# Fitting an antibody to an Ssb-like OB fold

An arginine stands out on the surface studied here, its long, positively charged side chain lying between the heavy and light chains of an antibody Fv. It belongs to the target, a single-stranded DNA binding protein with an Ssb-like OB fold, from Nitrososphaerota. All structures and outcomes that follow are computed predictions, and none has been tested by experiment.

Target sequence: MFNRIKLSEAEIPISQVQNQRNKINTRGTLKSKGEVRNVNMRAGGTIDVCDAVLSDDSGEIKLTLWGEDIAKVKEGDTIVIKNGYTNSFKGEVSLTKGKFGEMTVNP

Starting antibody: VH: EVQLQQSGPELVKPGASVKMSCKASGYLFGGYSIHWNKQSHGKSLEWIGYIFPALEITGYNHKFKGKATLTVDKSSSTAYMDVRTLTSEDSAVYYCGRSNSYALDYWGQGTTLTVSS VL: DVLMTQTPLSLPVSLGDQASISCRSSQTLVDSKGNNELEWYLQKPGQSPKLLIYKASNRASGVPDRFSGSGSGTDFTLKISRVEAEDLGVYYCFQVLKRPGTFGGGTKLEIK

Here is the predicted structure of the unmutated complex.
């Protein structure tokens, strides 16, 4: 029996997230949640940001949480990201939900 | 080193559209807004608008609403500005600039747009 | 829109002179925390603008101490204590505290 998975909805293990830049579907456990920082967008006002660690059996990745999403999660939660994206800087990769992505907590 | 590398000069006819780019490197692209400014030959700068890439939040100078559209491709750390329905009054140098918490601390080299019939 | 008026439009100097450039805004640039949200930029010939001063009086990284900014509310001044050749170009004041962001008309610092 054959299960079809659309490319945009296929989940990948966290170890593979660093190899993909957009349309990232993954899930994991929120292992840690860092300190909240305030970012001044100037003409756009301010917003809070928090770096967290998302993990599964394959590895870990930094998850960057913005605004209202920060309060939606706690350590130990199962987090599902659909249509996320990554950035890298000096070898460190960070996953972000993005404006058009979805985050589901403890589905 | 923070760098903003803008796309090359454009020579276009009236009525057309142009999409210019601003590729960022040397920092976490999503965390800093990108502002766009226009400078007509021999004149001061005009602020067009901004985009905050992590959230794709935009704001526009009312003078440029419907004229300019700001977007980003976060996977390539590139900001874009599309200028539509071009006239000779759109001929200018266009700058992108990164905003930290207090100022535009890095600017691209500018993209020259010439609209000629 | 906040109107930013710079004077003079052209400022001829000899190298080593002091220079003073004025920027006046049509509305106060004091934010809710009491900061004066006024920036100064220098555009050298053939170059993009570069940040000199932020929040009216703070020098950006790498800006020589011969540059100083002052003023509050609606009246702001940029001073250069000893003009050098590398200081020549057009100086712009800028605000984005009150959208849309607006620039002054510029002050061209040039050799007599």

Numbering runs sequentially along each chain. Antibody residues are labelled heavy or light, and residues without either label belong to the target.

In the starting model, the arginine, Arg42, forms a salt bridge with light Glu39 and hydrogen bonds with heavy Ser99 and the backbone of heavy Tyr102. Its neighbour Ala43 rests against heavy Trp47, heavy Tyr50 and light Arg99. Nearby, the antibody's CDR-H2 loop covers a hydrophobic patch formed by Val39, Met41, Ile47 and Trp66.

Each design is made from the best one so far, the incumbent, and compared with it.

## Arg42, Ala43 and the adjoining patch

The first design combines light V96T and light R99P in CDR-L3. Light Val96 grazes Arg42 and Ala43, while light Arg99 lies against Ala43 and hydrogen bonds to its backbone. The predicted effect is negative, and the starting antibody remains the incumbent. No reliable binding pose emerges. Proline cannot donate the hydrogen bond that arginine supplies, which may matter, but its effect cannot be separated from that of the threonine.

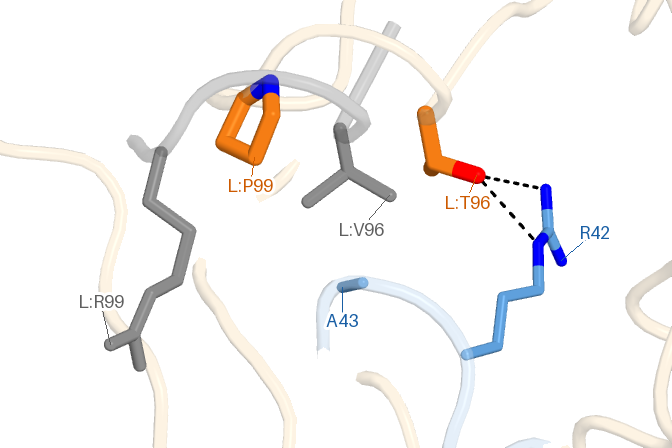
Light V96T and light R99P beside target Arg42 and Ala43, with old side chains in gray, new ones in orange and target residues in blue. The close-ups each come from a single predicted structure, whose polar contacts are dashed; the description keeps to bonds found in a majority of the models.

Heavy F52W enlarges a CDR-H2 ring that contacts Val39, Met41 and Trp66. The mutation is predicted to be strongly deleterious and is dropped. The antibody's placement on the target becomes uncertain. A plausible reading is that phenylalanine already fills the available space, leaving too little for an indole.

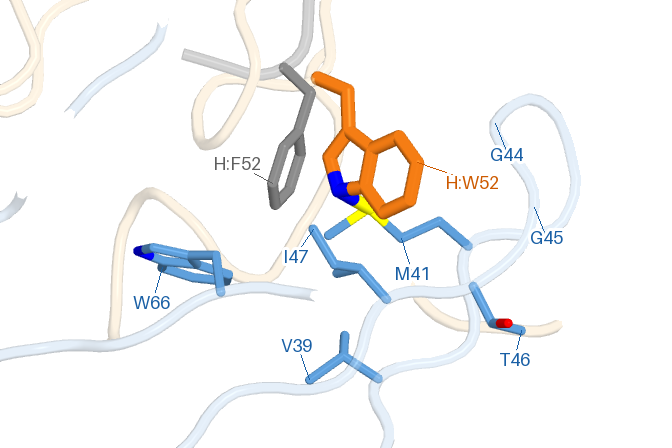
Heavy F52W among target residues including Val39, Met41, Ile47 and Trp66.

Heavy H35F replaces a CDR-H1 histidine that only just reaches Ala43. It is predicted to stabilize the complex, and this design becomes the incumbent. The phenylalanine sits against both Arg42 and Ala43. Its slightly larger, nonpolar ring probably suits the alanine methyl group and the aliphatic stem of the arginine better than a polar imidazole does.

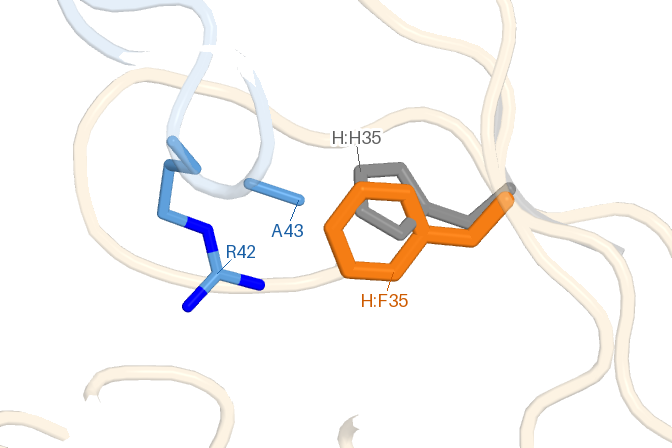
Heavy H35F beside target Arg42 and Ala43.

The next design pairs heavy F35H with heavy Y102D. The first mutation removes the phenyl ring from Arg42 and Ala43, and the second replaces a CDR-H3 tyrosine that, in the incumbent's model, makes only marginal contact with Arg42. The predicted effect is strongly negative, so neither is kept. There is no dependable pose from which to apportion the loss, although it appears that adding an acid near Arg42 does not make up for the missing phenylalanine.

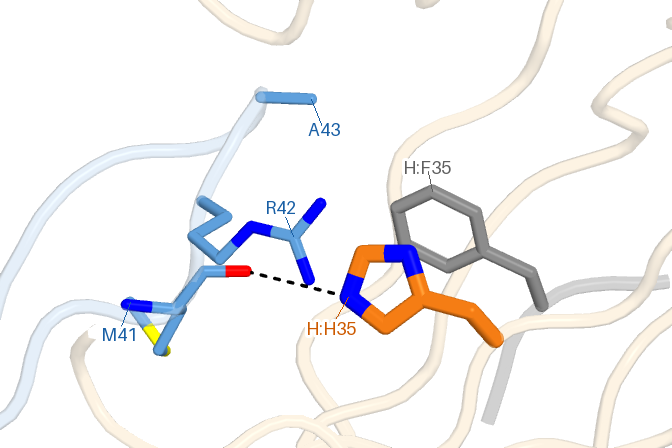
Heavy F35H with target Met41, Arg42 and Ala43.

Heavy F52D puts aspartate in place of the ring that covers Val39, Met41 and Trp66. This is predicted to destabilize the complex greatly, and the incumbent stands. Again the binding pose is unresolved. A short, charged side chain would give up hydrophobic contact and be costly to bury. Together with the tryptophan result, this suggests that the position is selective for both size and nonpolar character.

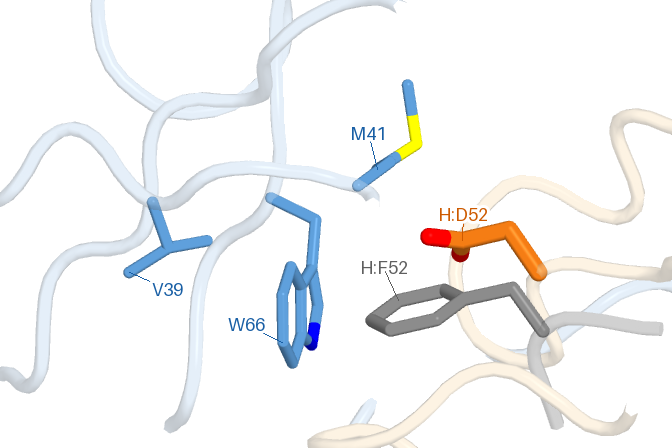
Heavy F52D with target Val39, Met41 and Trp66.

Heavy G31F adds a side chain to CDR-H1 where glycine merely skims Val39. The mutation is predicted to be beneficial and is carried forward alongside heavy H35F. The new ring meets Val49 and Trp66, so it likely helps by burying hydrophobic surface that glycine cannot reach.

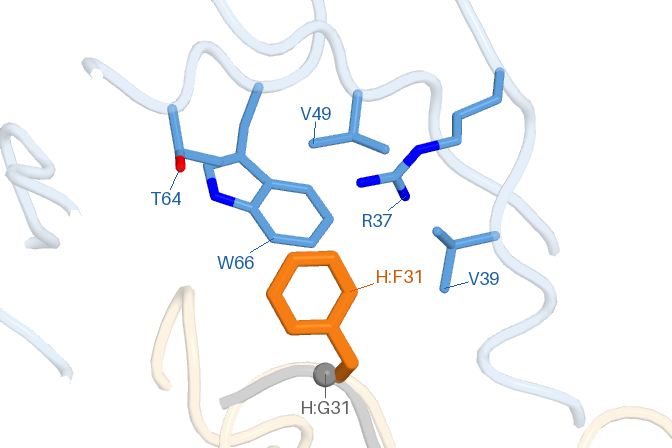
Heavy G31F with target Arg37, Val39, Val49, Thr64 and Trp66.

## The CDR3 loops beside Arg42

Light F94K changes a CDR-L3 phenylalanine that has only a glancing contact with Arg42. A large negative effect is predicted, and the phenylalanine stays. The lysine makes no consistent target contact, and two interactions elsewhere disappear: the hydrogen bond from heavy Ser99 to Arg42 and the contact of light Val96 with Ala43. The ring may therefore support the pocket around the arginine, and a second positive charge nearby could add to the penalty.

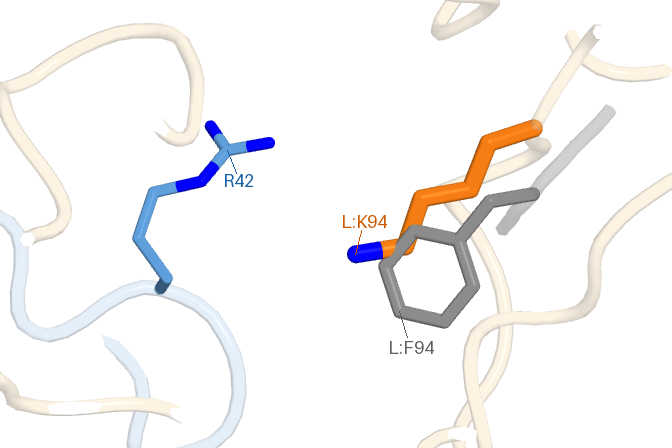
Light F94K near target Arg42.

Heavy Y102V exchanges the tyrosine at the fringe of Arg42 for a smaller, branched residue. It is predicted to be neutral, and the incumbent is retained. The valine hydrogen bonds to Arg42 through its own backbone, as tyrosine does in the starting model. Such a bond needs no aromatic ring, which may explain why valine is tolerated.

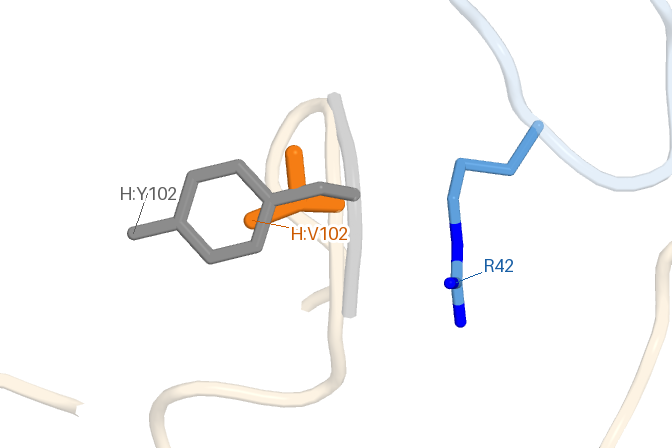
Heavy Y102V beside target Arg42.

## CDR-H2 over Trp66

Heavy L55T shortens a side chain that rests on Trp66 and gives it a hydroxyl group. The mutation is predicted to be highly deleterious and is discarded. Threonine loses the Trp66 contact and only brushes Ile47 and Lys99. Heavy Phe52 gains a contact with Ile47, but this apparently cannot replace leucine's nonpolar cover of the tryptophan.

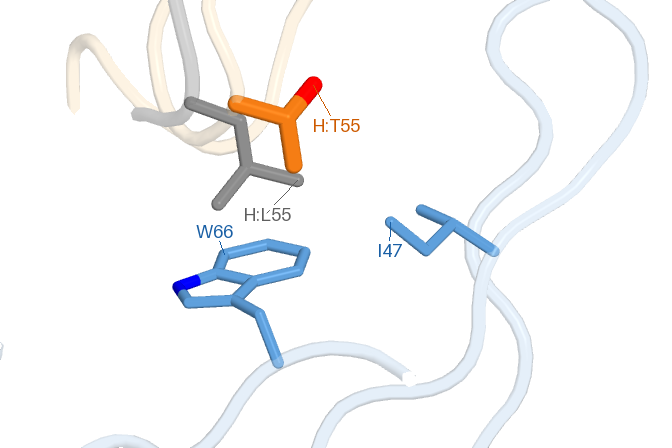
Heavy L55T with target Ile47 and Trp66.

Heavy L55F replaces the same leucine on Trp66 with an aromatic ring. The predicted effect is again strongly negative, and leucine stays. Phenylalanine contacts both Ile47 and Trp66, heavy Phe31 reaches Arg37, and heavy Phe52 reaches Ile47, while the backbone of heavy Ala54 loses a hydrogen bond to Tyr85. These contacts do not readily explain so large a loss, though the rigid ring may displace the loop. With a smaller and a larger residue both disfavored, leucine's particular shape seems to matter.

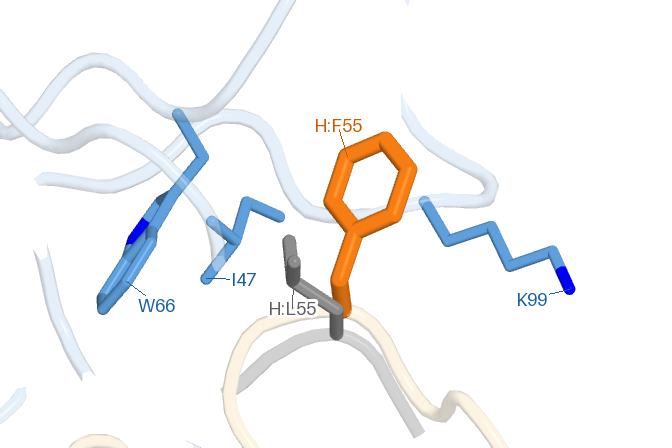
Heavy L55F with target Ile47, Trp66 and Lys99.

## The rim at Asn40, Phe89 and Lys99

Heavy G30P and heavy S101N are introduced together. Heavy Gly30 has no persistent target contact, and heavy Ser101 uses its backbone to hydrogen bond to Asn40. The pair is predicted to destabilize the complex and is not adopted. Proline now touches Asn87, and the new asparagine keeps the backbone bond while settling against Asn40. Heavy Phe52 gains Ile47, but the bond from heavy Ala54 to Tyr85 is lost. Proline may constrain CDR-H1 unfavorably, although this design isolates neither mutation.

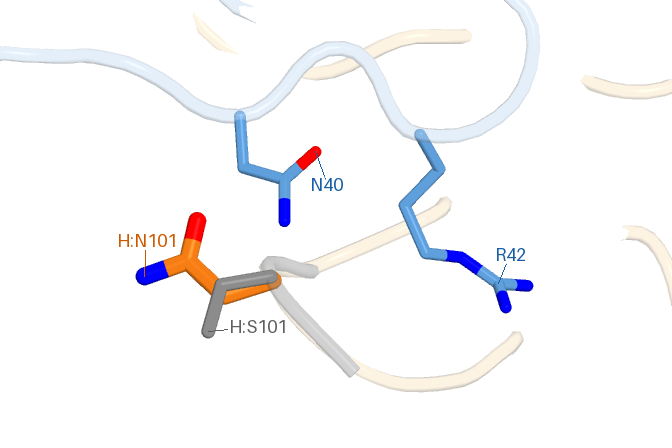
Heavy S101N beside target Asn40 and Arg42.

Another design combines heavy L28N and heavy E56D. The leucine lies against Phe89, and the glutamate lightly touches Lys99 and Phe100. The predicted effect is positive, and both mutations enter the incumbent. Asparagine preserves the Phe89 contact, while aspartate makes fuller contact with Lys99. The shorter acid may sit better beside the positive lysine, or the polar amide may suit a partly exposed position. Neither can be credited alone.

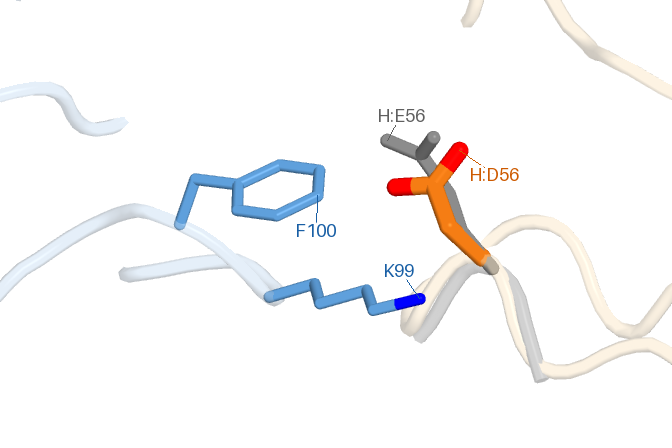
Heavy E56D with target Lys99 and Phe100.

Heavy G26I adds a branched hydrophobic group where glycine grazes Phe89. The mutation is predicted to be neutral and is not carried forward. Isoleucine's contact with Phe89 is just as faint, so the added bulk probably buries little surface.

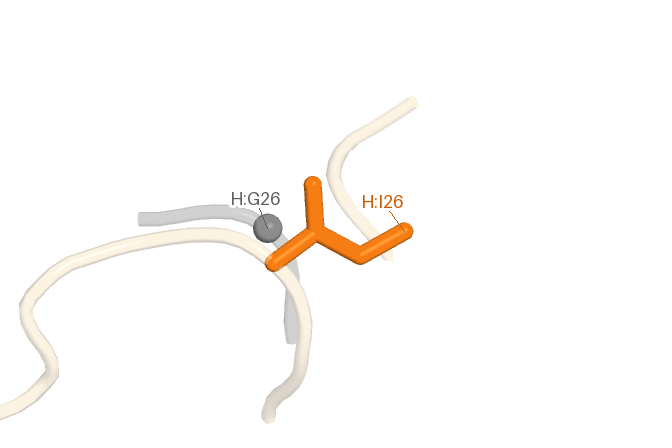
Heavy G26I, with no target residue close enough to be drawn.

## The strand from Asn40 to Gly44

Heavy S101D is paired with light F94L, changing the serine whose backbone bonds to Asn40 and the ring at the edge of Arg42. This design is predicted to be strongly deleterious, and the incumbent holds. Aspartate retains the backbone bond and leans on Asn40, whereas leucine has no lasting target contact. Elsewhere, the backbone of heavy Asp56 bonds to Lys99 and light Val96 meets Arg42, but light Arg99 no longer rests against Ala43. The result fits a supporting role for light Phe94, though the new charge on the heavy chain could also contribute.

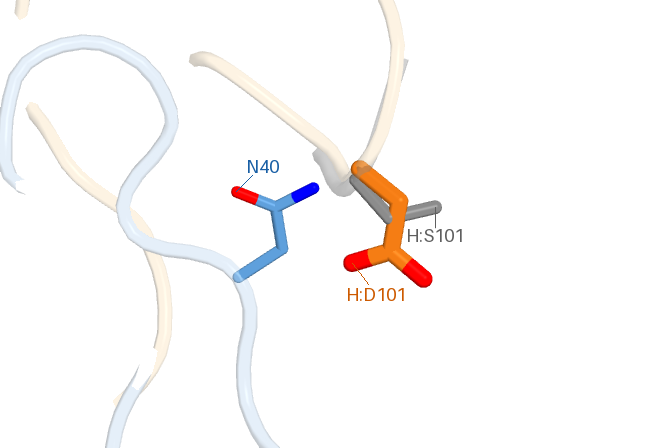
Heavy S101D beside target Asn40.

Heavy S101Y changes that serine, with its backbone bond to Asn40, on its own. The predicted effect is negligible, so serine is retained. Tyrosine keeps the bond and adds contacts with Val39 and Asn40. The position evidently has room for a large side chain, but the extra contact brings no apparent benefit.

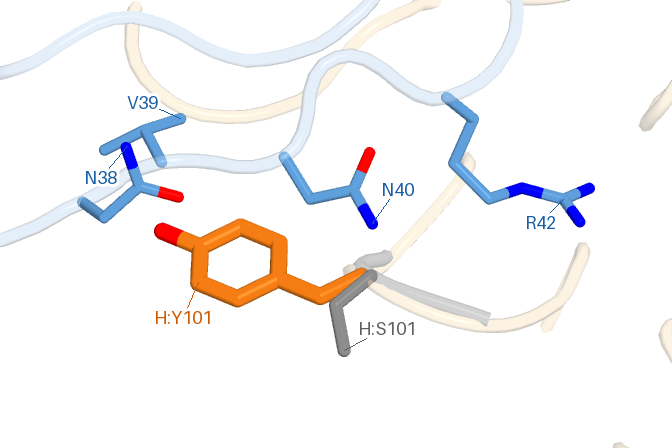
Heavy S101Y with target Asn38, Val39, Asn40 and Arg42.

Heavy F35H, now alone, restores histidine in place of the ring lying against Arg42 and Ala43. It is predicted to destabilize the complex, and phenylalanine is kept. Histidine makes only slight contact with Met41 and Ala43. The substitution has now been examined singly in both directions, and both results support the inference that a nonpolar ring fits this spot better.

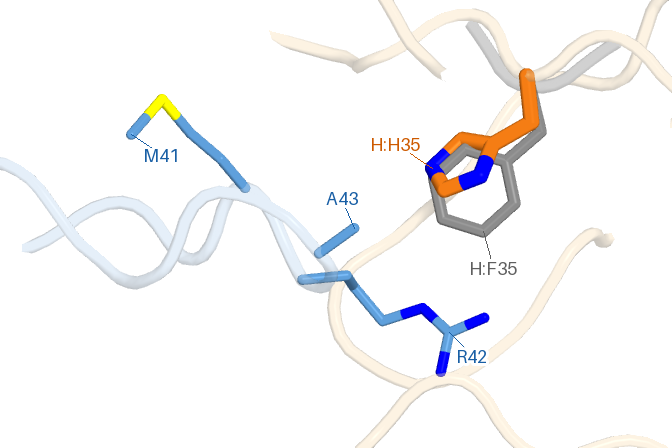
Heavy F35H beside target Met41, Arg42 and Ala43.

Heavy S33E comes together with heavy S101T. Heavy Ser33 hydrogen bonds to the backbone of Met41, and the backbone of heavy Ser101 bonds to Asn40. The predicted effect is large and negative, and both serines remain. Glutamate contacts Met41 and Ala43 and hydrogen bonds to the backbone of Arg42, Ala43 and Gly44, while threonine loses the Asn40 bond and only skims Asn40 and Arg42. Heavy Ile57 leaves Met41, heavy Leu55 gains Ile47, and light Val96 shifts from Ala43 to Arg42. The cost of burying a carboxylate, the lost Asn40 bond, or both may outweigh the new hydrogen bonds.

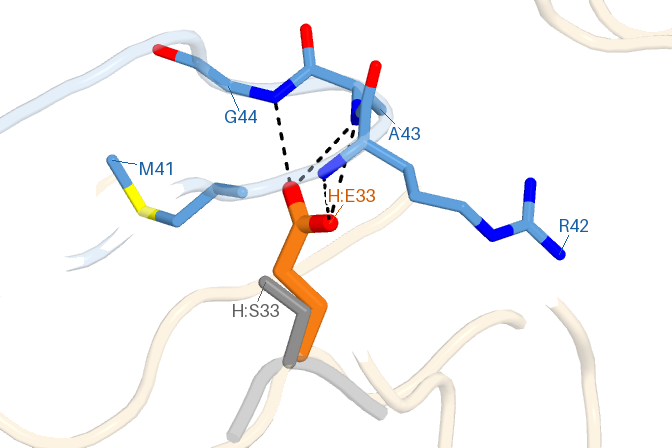
Heavy S33E with target Met41, Arg42, Ala43 and Gly44.

## The whole interface

The best design carries heavy L28N, G31F, H35F and E56D, with the light chain unchanged. Its modelled interface is well defined, and the combined predicted effect relative to the starting antibody is strongly positive.

Final antibody: VH: EVQLQQSGPELVKPGASVKMSCKASGYNFGFYSIFWNKQSHGKSLEWIGYIFPALDITGYNHKFKGKATLTVDKSSSTAYMDVRTLTSEDSAVYYCGRSNSYALDYWGQGTTLTVSS VL: DVLMTQTPLSLPVSLGDQASISCRSSQTLVDSKGNNELEWYLQKPGQSPKLLIYKASNRASGVPDRFSGSGSGTDFTLKISRVEAEDLGVYYCFQVLKRPGTFGGGTKLEIK

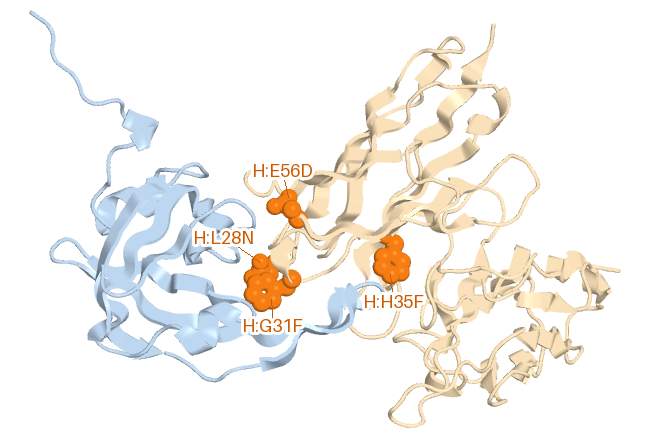
The final complex, with the target in pale blue, the antibody in pale orange and the side chains that differ from the start as orange spheres.

The predictions favor a binder that encloses Arg42 and Ala43. Light Glu39, heavy Ser99 and the backbone of heavy Tyr102 supply polar partners for the arginine, and phenylalanine at heavy 35 provides a nonpolar wall. Heavy Trp47, heavy Tyr50, light Val96 and light Arg99 surround the alanine. Light Phe94 appears worth keeping despite its scant direct contact.

On the hydrophobic patch around Trp66, they favor closely fitted nonpolar side chains: phenylalanine at heavy 31 and 52, and leucine at heavy 55. At the rim, heavy Asn28 beside Phe89 and heavy Asp56 beside Lys99 are favored as a pair. Heavy 101 and 102 bond through their backbones and accept tyrosine and valine, respectively, without gain.

The predictions argue against a charged residue at heavy 52 or light 94, a bulkier side chain at heavy 52 or 55, and a small polar one at heavy 55. Glutamate at heavy 33 and proline at heavy 30 or light 99 are also suspect, though each is seen only with a second mutation. Added contacts appear to help only when the existing fit around Arg42 and Trp66 is preserved.